Client: What chemical problem does this site pose? The target is a DUF3768 domain-containing protein from Pseudomonadota, possibly just one domain of it, and the binder is a nanobody.

Target sequence: MDTKTIRIRSLNDELRQNLAGGVAVMTPGIAAPGEEAVARIVKTIAVFDDFCNANDPHEEHDFGSFEAEGHTIFFKIDLYKKPNVKDANGEPVVTRGLTIMLANEY

Starting nanobody: QVQLVESGGGLVRTGGSLRLSCAASGSSSRLFVVKWYRQAPGLQREWIATIFSDGFTRYASSVEGRFTGSRENEETVYLYLNNLEPEDTAVYYCEVLYFPPFSFYWGQGTQVTVSS

Co-folded model of the target and the binder:
Amino acid sequence: MDTKTIRIRSLNDELRQNLAGGVAVMTPGIAAPGEEAVARIVKTIAVFDDFCNANDPHEEHDFGSFEAEGHTIFFKIDLYKKPNVKDANGEPVVTRGLTIMLANEY
Amino acid sequence: QVQLVESGGGLVRTGGSLRLSCAASGSSSRLFVVKWYRQAPGLQREWIATIFSDGFTRYASSVEGRFTGSRENEETVYLYLNNLEPEDTAVYYCEVLYFPPFSFYWGQGTQVTVSS
């Protein structure tokens, strides 16, 4: 695993495990059962370790799937450009985003 | 609308302790996930702890074993800073992720200064 992949994986793991270094969003299907169900889903994602070559072929930990709350749930991590926000060099600010969704919302 | 107030900072000697608090108020003031960050002068903001709604807590390796986060209630979270070192000198911020987590709110920060 090369240095770029190690860094990407580390940043994705940080966001997934600690909600750090990025933002988190959820689809209506995830939000609908209420706060306690969402809290359980978020914690399950934080401790998720079922990555393997079949479901994580690039070793970046940017996607996962599990059963919870009576549903098949996906999470994924992507990069977003923040609208109307620039860094000191005038470049668009990029943030890592964790999206939590039902499999049928994918 | 949520208002966040960090407090509990101050001047302390190496080896000392402080308790920081993050408190929210407003008509919908429930702290779903509370993240703690710090920023020393000239450095990027550093994540240090996350306190989840059920009290589960994660720490950056730089503070693990010395800092302890706890949830007092739905509106208040504490961060206990123990065995402080000069390198812990920074402005400490809390960031609240609300349910649904569509908005991040930051307070104005609280200064921690650790003298040798």

Consultant: The site mixes small hydrophobic side chains with charged ones. The target's helices present Val38, Ala39 and Val42 near acidic Glu35 and Glu36 and basic Lys43, while Gln17, Asn18 and the loop at Leu19 offer hydrogen-bonding groups. A binder has to cover the greasy parts without stranding the polar ones. All structures and binding changes here come from computer prediction, with nothing measured at the bench. Numbering is sequential along each chain, without an antibody scheme.

Client: Call the best design so far the parent. What do p.Arg30Asn in CDR1 and p.Phe52Gly in CDR2 do together?

Consultant: They are predicted to weaken binding. In the parent, Arg30 forms a salt bridge with target Glu35, and Phe52 rests on target Leu19 and Val42. The mutant gives up both a charge and a ring, and has no reliable pose. Either mutation could be responsible.

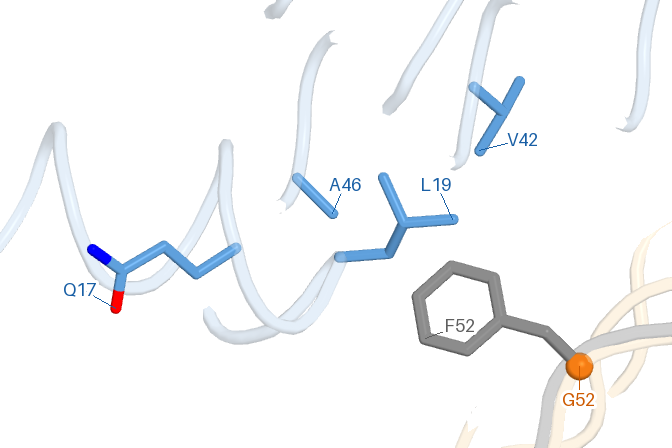
p.Phe52Gly overlaid on the parent's pose near target Leu19 and Val42, with the old side chain gray, the new residue orange and target residues blue. Each close-up shows one of several predicted models, with close polar atoms joined by dashes; the text counts only contacts that most of the models share.

Client: And p.Phe99Val, in CDR3?

Consultant: A predicted loss. Phe99 lies across target Ala31, Gly34, Glu35 and Val38. Valine is hydrophobic too, but probably too short to span that patch, and the mutant cannot be placed with confidence.

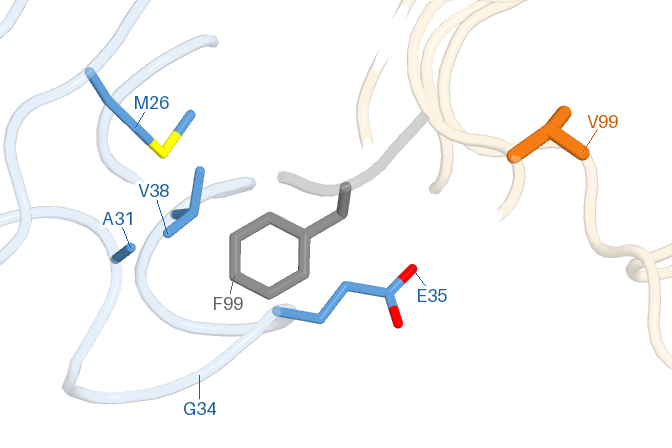
p.Phe99Val overlaid on the parent's pose, with target Ala31, Gly34, Glu35 and Val38.

Client: What about p.Phe52Pro?

Consultant: Binding is predicted to weaken, and the pose becomes uncertain. Proline cannot match the phenyl ring's reach toward target Leu19 and Val42, and it may also distort CDR2.

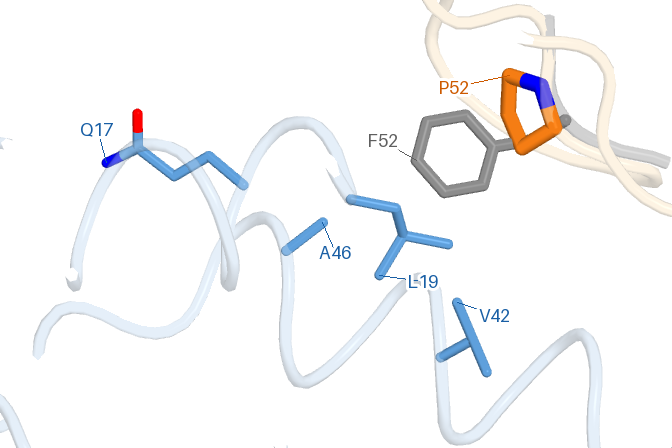
p.Phe52Pro overlaid on the parent's pose, with target Leu19 and Val42.

Client: How does p.Phe99Lys fare?

Consultant: It gives a predicted loss. Lysine could in principle pair with target Glu35, but no dependable pose emerges. A flexible, charged chain seems a poor substitute for a flat ring over target Gly34 and Val38.

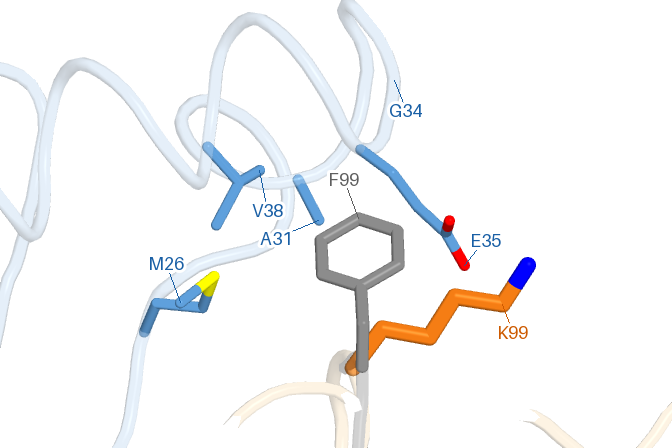
p.Phe99Lys beside target Gly34, Glu35 and Val38.

Client: What happens with p.Thr50Gly, in CDR2?

Consultant: The mutation is predicted to weaken binding. Thr50 nestles against target Asn18 and hydrogen bonds to its backbone. Glycine has no side chain for either job, which may be why the mutant finds no settled position.

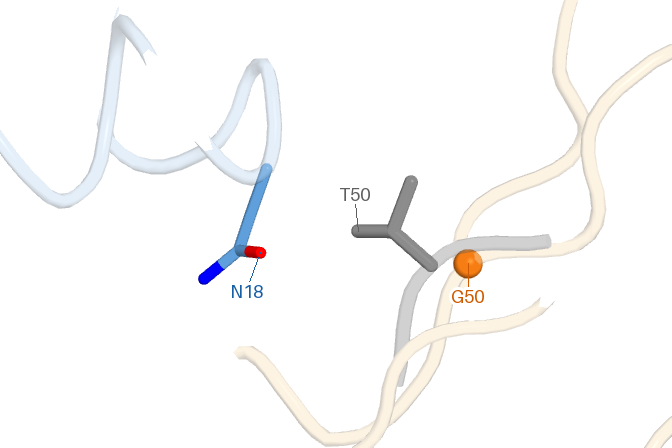
p.Thr50Gly beside target Asn18.

Client: And p.Arg58His, in the same loop?

Consultant: A loss is predicted. Arg58 hydrogen bonds to target Gln17 and Asn18. Histidine is shorter and mostly neutral, so it plausibly cannot serve both, though the mutant's pose is too doubtful to tell.

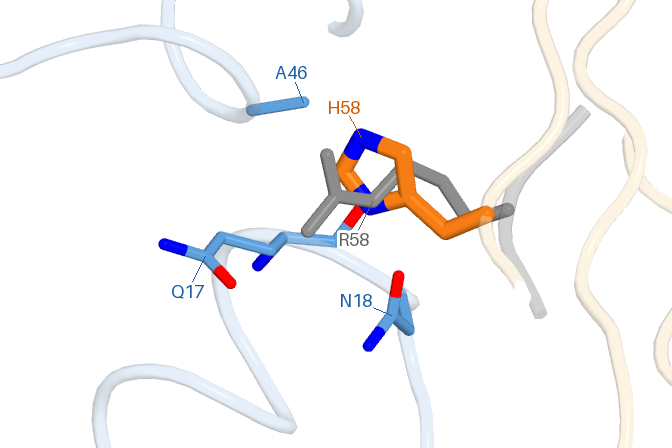
p.Arg58His beside target Gln17 and Asn18.

Client: What if p.Phe32Lys in CDR1 is combined with p.Phe99Tyr?

Consultant: The pair is predicted to weaken binding. Both parental rings touch target Glu35 and Val38, and Phe32 also reaches target Ala39. Adding a charge and a hydroxyl may disturb that packing, but there is no trustworthy pose and the effects cannot be separated. The starting nanobody remains the parent.

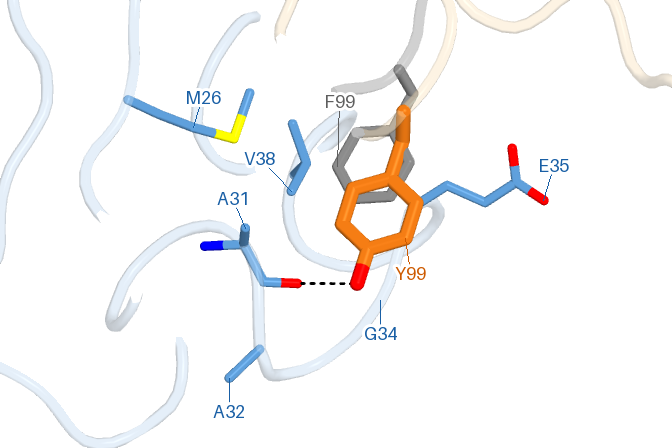
p.Phe99Tyr beside target Ala31, Gly34, Glu35 and Val38.

Client: How about p.Phe32His alone?

Consultant: A large predicted gain, making this the new parent. His32 keeps the packing on target Glu35 and Ala39, lets go of Val38, and adds a hydrogen bond to Glu35. A ring that can donate a hydrogen bond plausibly suits this acidic neighbor.

Other contacts shift too. Binder Phe52 meets target Lys43 and binder Phe102 meets target Val42, while binder Val33 and Phe104 lose their partners. Binder Glu74 also comes close to the like-charged target Glu36, so the new bond may be only part of the explanation.

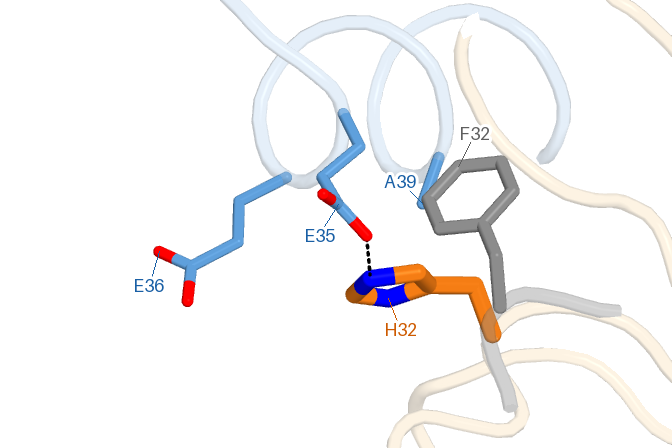
p.Phe32His with target Glu35, Glu36 and Ala39, the old binder overlaid on the new pose.

Client: On that parent, what do p.Arg58Gly and p.Phe99Val do?

Consultant: They are predicted to weaken binding sharply, leaving no credible pose. Arg58's hydrogen bonds to target Gln17 and Asn18 are removed, as is the ring covering target Glu35 and Val38. Valine alone was unfavorable earlier, but its share here is unknown.

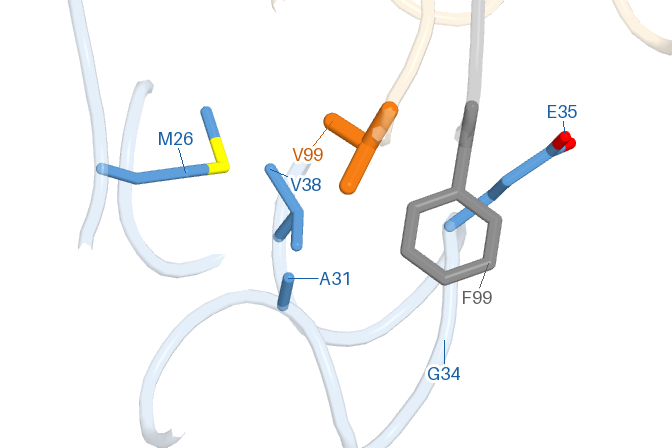
p.Phe99Val beside target Gly34, Glu35 and Val38.

Client: What about p.Thr50Glu?

Consultant: The predicted loss is large, and the complex is poorly defined. Glutamate is longer than threonine and, when charged, cannot donate a hydrogen bond to the backbone of target Asn18. Taken with glycine, this suggests the position needs a compact hydroxyl-bearing side chain.

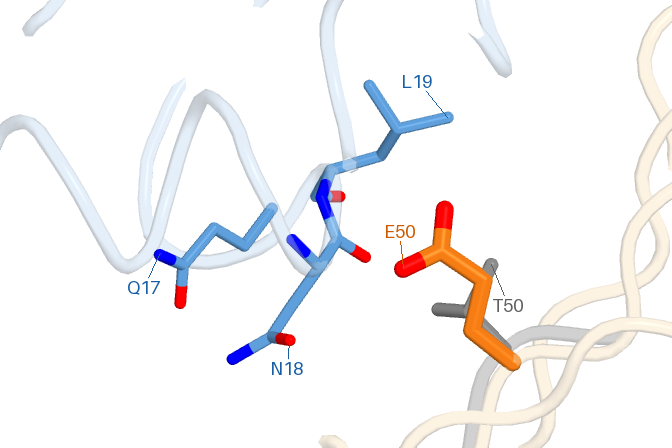
p.Thr50Glu overlaid on the parent's pose, with target Gln17, Asn18 and Leu19.

Client: And p.Arg30Pro?

Consultant: That is predicted to weaken binding. In this parent Arg30 pairs with target Glu36, whereas proline only grazes target Glu35. Binder Ser29 picks up a hydrogen bond to that glutamate, but His32 loses its own. The small packing gains in CDR3 apparently do not repay the missing salt bridge.

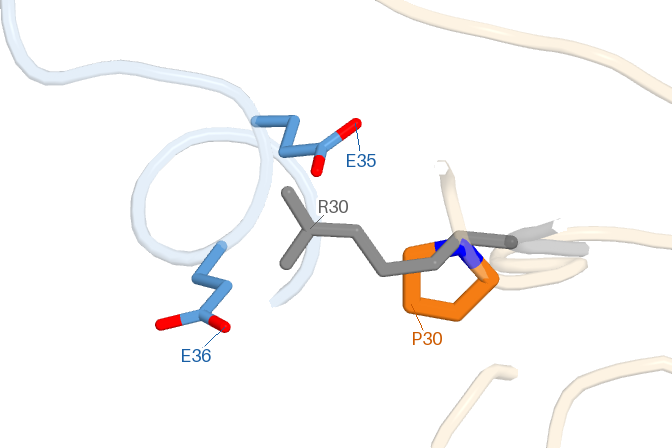
p.Arg30Pro beside target Glu35 and Glu36.

Client: How do p.Phe99Val and p.Phe104Leu, both in CDR3, turn out?

Consultant: As a large predicted loss, without a convincing pose. Phe104 has no consistent target contact in this parent, while Phe99 covers target Glu35 and Val38. That makes valine the likelier cause, although leucine could affect the loop's shape.

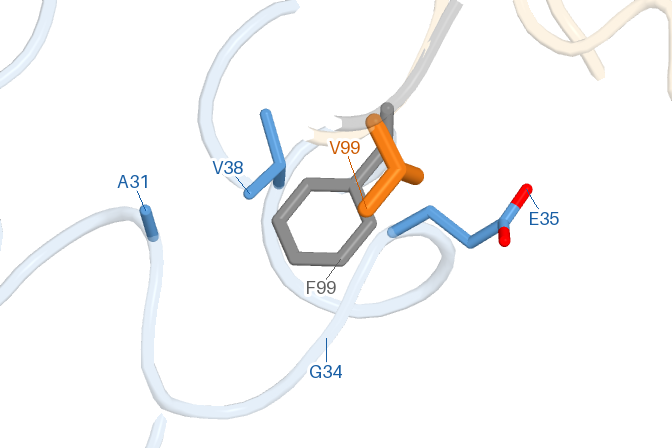
p.Phe99Val overlaid on the parent's pose, with target Ala31, Gly34, Glu35 and Val38.

Client: What does p.Arg58Gln do?

Consultant: Predicted binding weakens greatly, and no firm placement is found. Glutamine can form hydrogen bonds, but lacks arginine's length and broad, charged tip. As with histidine, polarity alone seems insufficient to hold target Gln17 and Asn18.

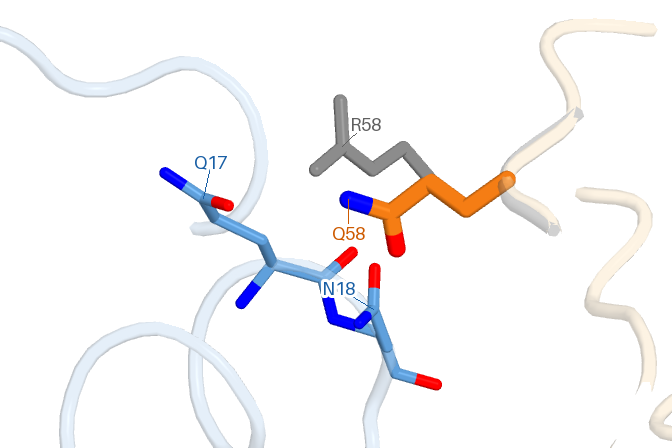
p.Arg58Gln overlaid on the parent's pose, with target Gln17 and Asn18.

Client: And p.Asp54Pro, in CDR2?

Consultant: It brings a large predicted loss. Asp54 forms a salt bridge with target Lys43. Proline removes the charge and restricts the backbone, and with the mutant's pose unresolved, either could matter.

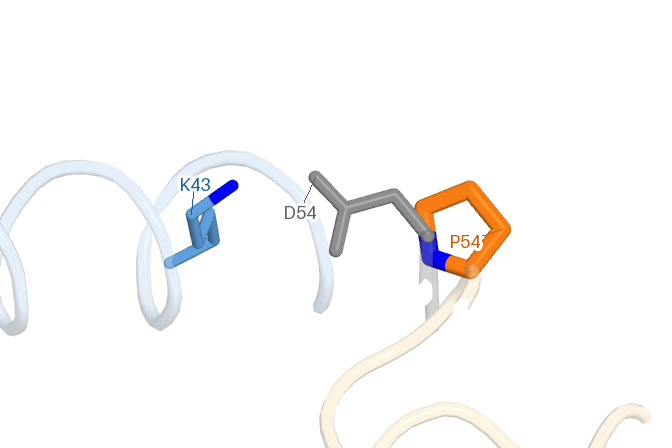
p.Asp54Pro overlaid on the parent's pose, with target Lys43.

Client: What about p.Ser53Arg in CDR2 with p.Pro100Ile in CDR3?

Consultant: Together they are predicted to strengthen binding, and both pass into the new parent. Ser53 only brushes target Ala39, whereas Arg53 packs against it and forms a salt bridge with target Glu36. Binder Glu74 is also no longer close to that acid.

Pro100 has no stable contact, but Ile100 lies on target Ala31, Gly34, Glu35 and Val38. Its backbone hydrogen bonds to Glu35, and unlike proline it has an amide hydrogen to offer. Both mutations look useful, so neither can take sole credit.

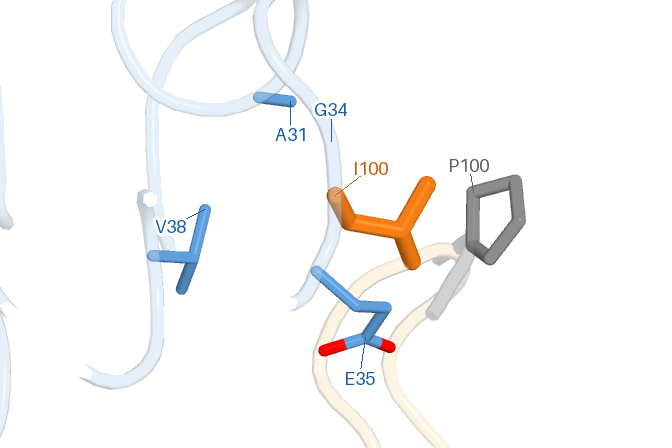
p.Pro100Ile beside target Ala31, Gly34, Glu35 and Val38.

Client: What follows from p.Ile100Glu?

Consultant: A steep predicted loss. Glu100 barely reaches target Ala31, and isoleucine's packing and backbone bond disappear, as does the backbone bond from binder Phe99 to target Glu35. An acid is probably unwelcome on a largely nonpolar patch beside another acid. New contacts from binder Arg30 and Phe102 do not make up for it.

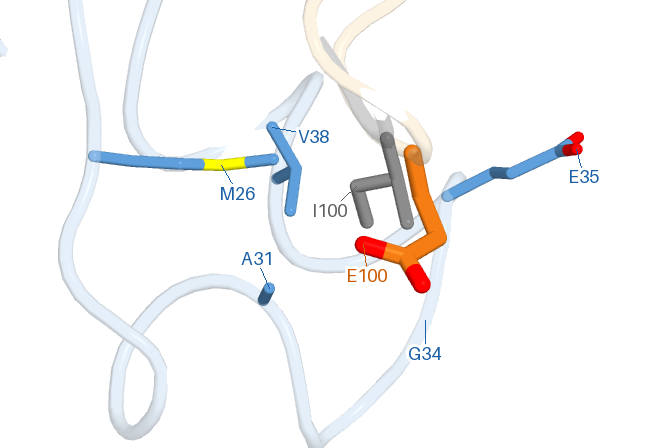
p.Ile100Glu beside target Ala31, Gly34, Glu35 and Val38.

Client: And p.His32Phe, which restores the starting residue?

Consultant: It is predicted to strengthen binding, and becomes the parent. By now His32 merely packs on target Glu35, without its hydrogen bond, while phenylalanine covers Glu35, Val38 and Ala39. Binder Arg53 also gains a salt bridge to target Glu35, though binder Phe52 loses some packing. The preferred ring seems to depend on its neighbors: with Arg53 serving the acids, broader nonpolar coverage may be worth more.

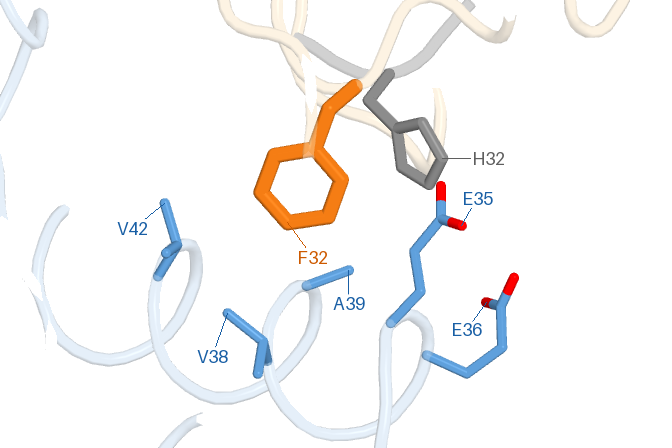
p.His32Phe beside target Glu35, Val38 and Ala39.

Client: How does p.Phe56Pro, in CDR2, fare?

Consultant: The prediction is a large loss. Phe56 lies against target Lys43 and Val47, while proline scarcely touches the lysine. The salt bridge from binder Asp54 to that lysine also goes, suggesting that the ring or the loop's shape supports it. Binder Tyr37 and Phe52 find new contacts around the target's Leu19 loop, but these do not compensate.

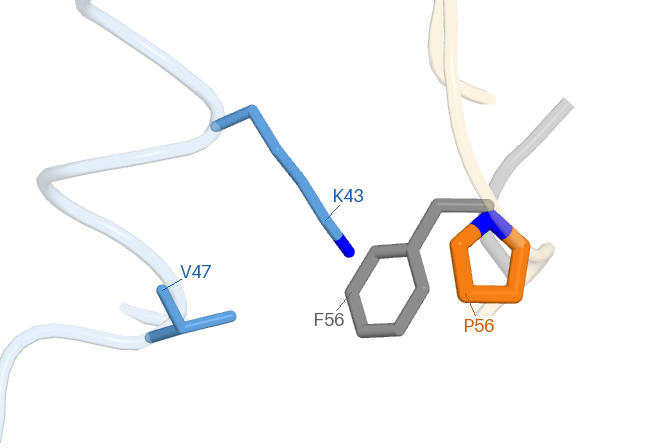
p.Phe56Pro beside target Lys43 and Val47.

Client: Which design is best overall?

Consultant: The one carrying p.Ser53Arg and p.Pro100Ile, with Phe32 restored. It has a confidently modelled interface and a large predicted gain over the start.

Final nanobody: QVQLVESGGGLVRTGGSLRLSCAASGSSSRLFVVKWYRQAPGLQREWIATIFRDGFTRYASSVEGRFTGSRENEETVYLYLNNLEPEDTAVYYCEVLYFIPFSFYWGQGTQVTVSS

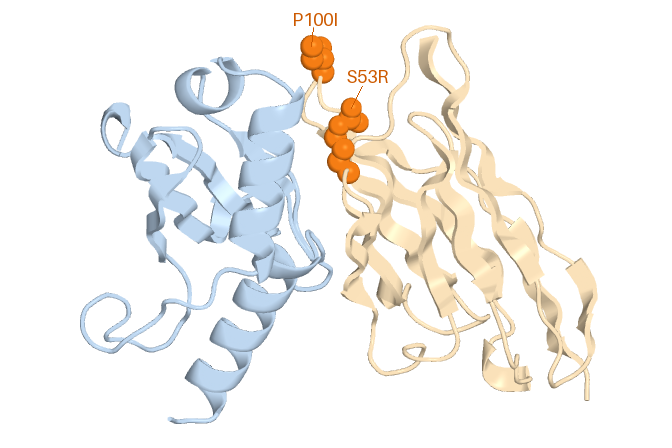
The final complex, with the target pale blue, the binder pale orange and side chains that differ from the start as orange spheres.

Client: So what does this target want from a binder?

Consultant: The predictions favor complementary charges around aromatic packing. Binder Arg30 and Arg53 meet the target's acidic Glu35 and Glu36, while binder Asp54 meets target Lys43. Phenylalanines at binder positions 52, 56 and 99 cover the helical surface, and position 32 takes phenylalanine or histidine depending on its neighbors. Isoleucine is favored over glutamate at binder position 100, although it shows no steady contact in the final model, so its role is uncertain.

At the polar end, the predictions favor compact Thr50 and long Arg58 on the binder for hydrogen bonding around target Gln17 and Asn18. Binder Val33, Lys35 and Trp47 contact the stretch from target Asn18 to Ala20, and binder Phe102 covers the target strand at Ala24 to Met26, though none of those four is varied here.

The changes they disfavor are shrinking or charging Phe99, shortening Arg58, putting glycine or glutamate in place of Thr50, adding an acid at position 100, and introducing proline at binder position 30, 52, 54 or 56.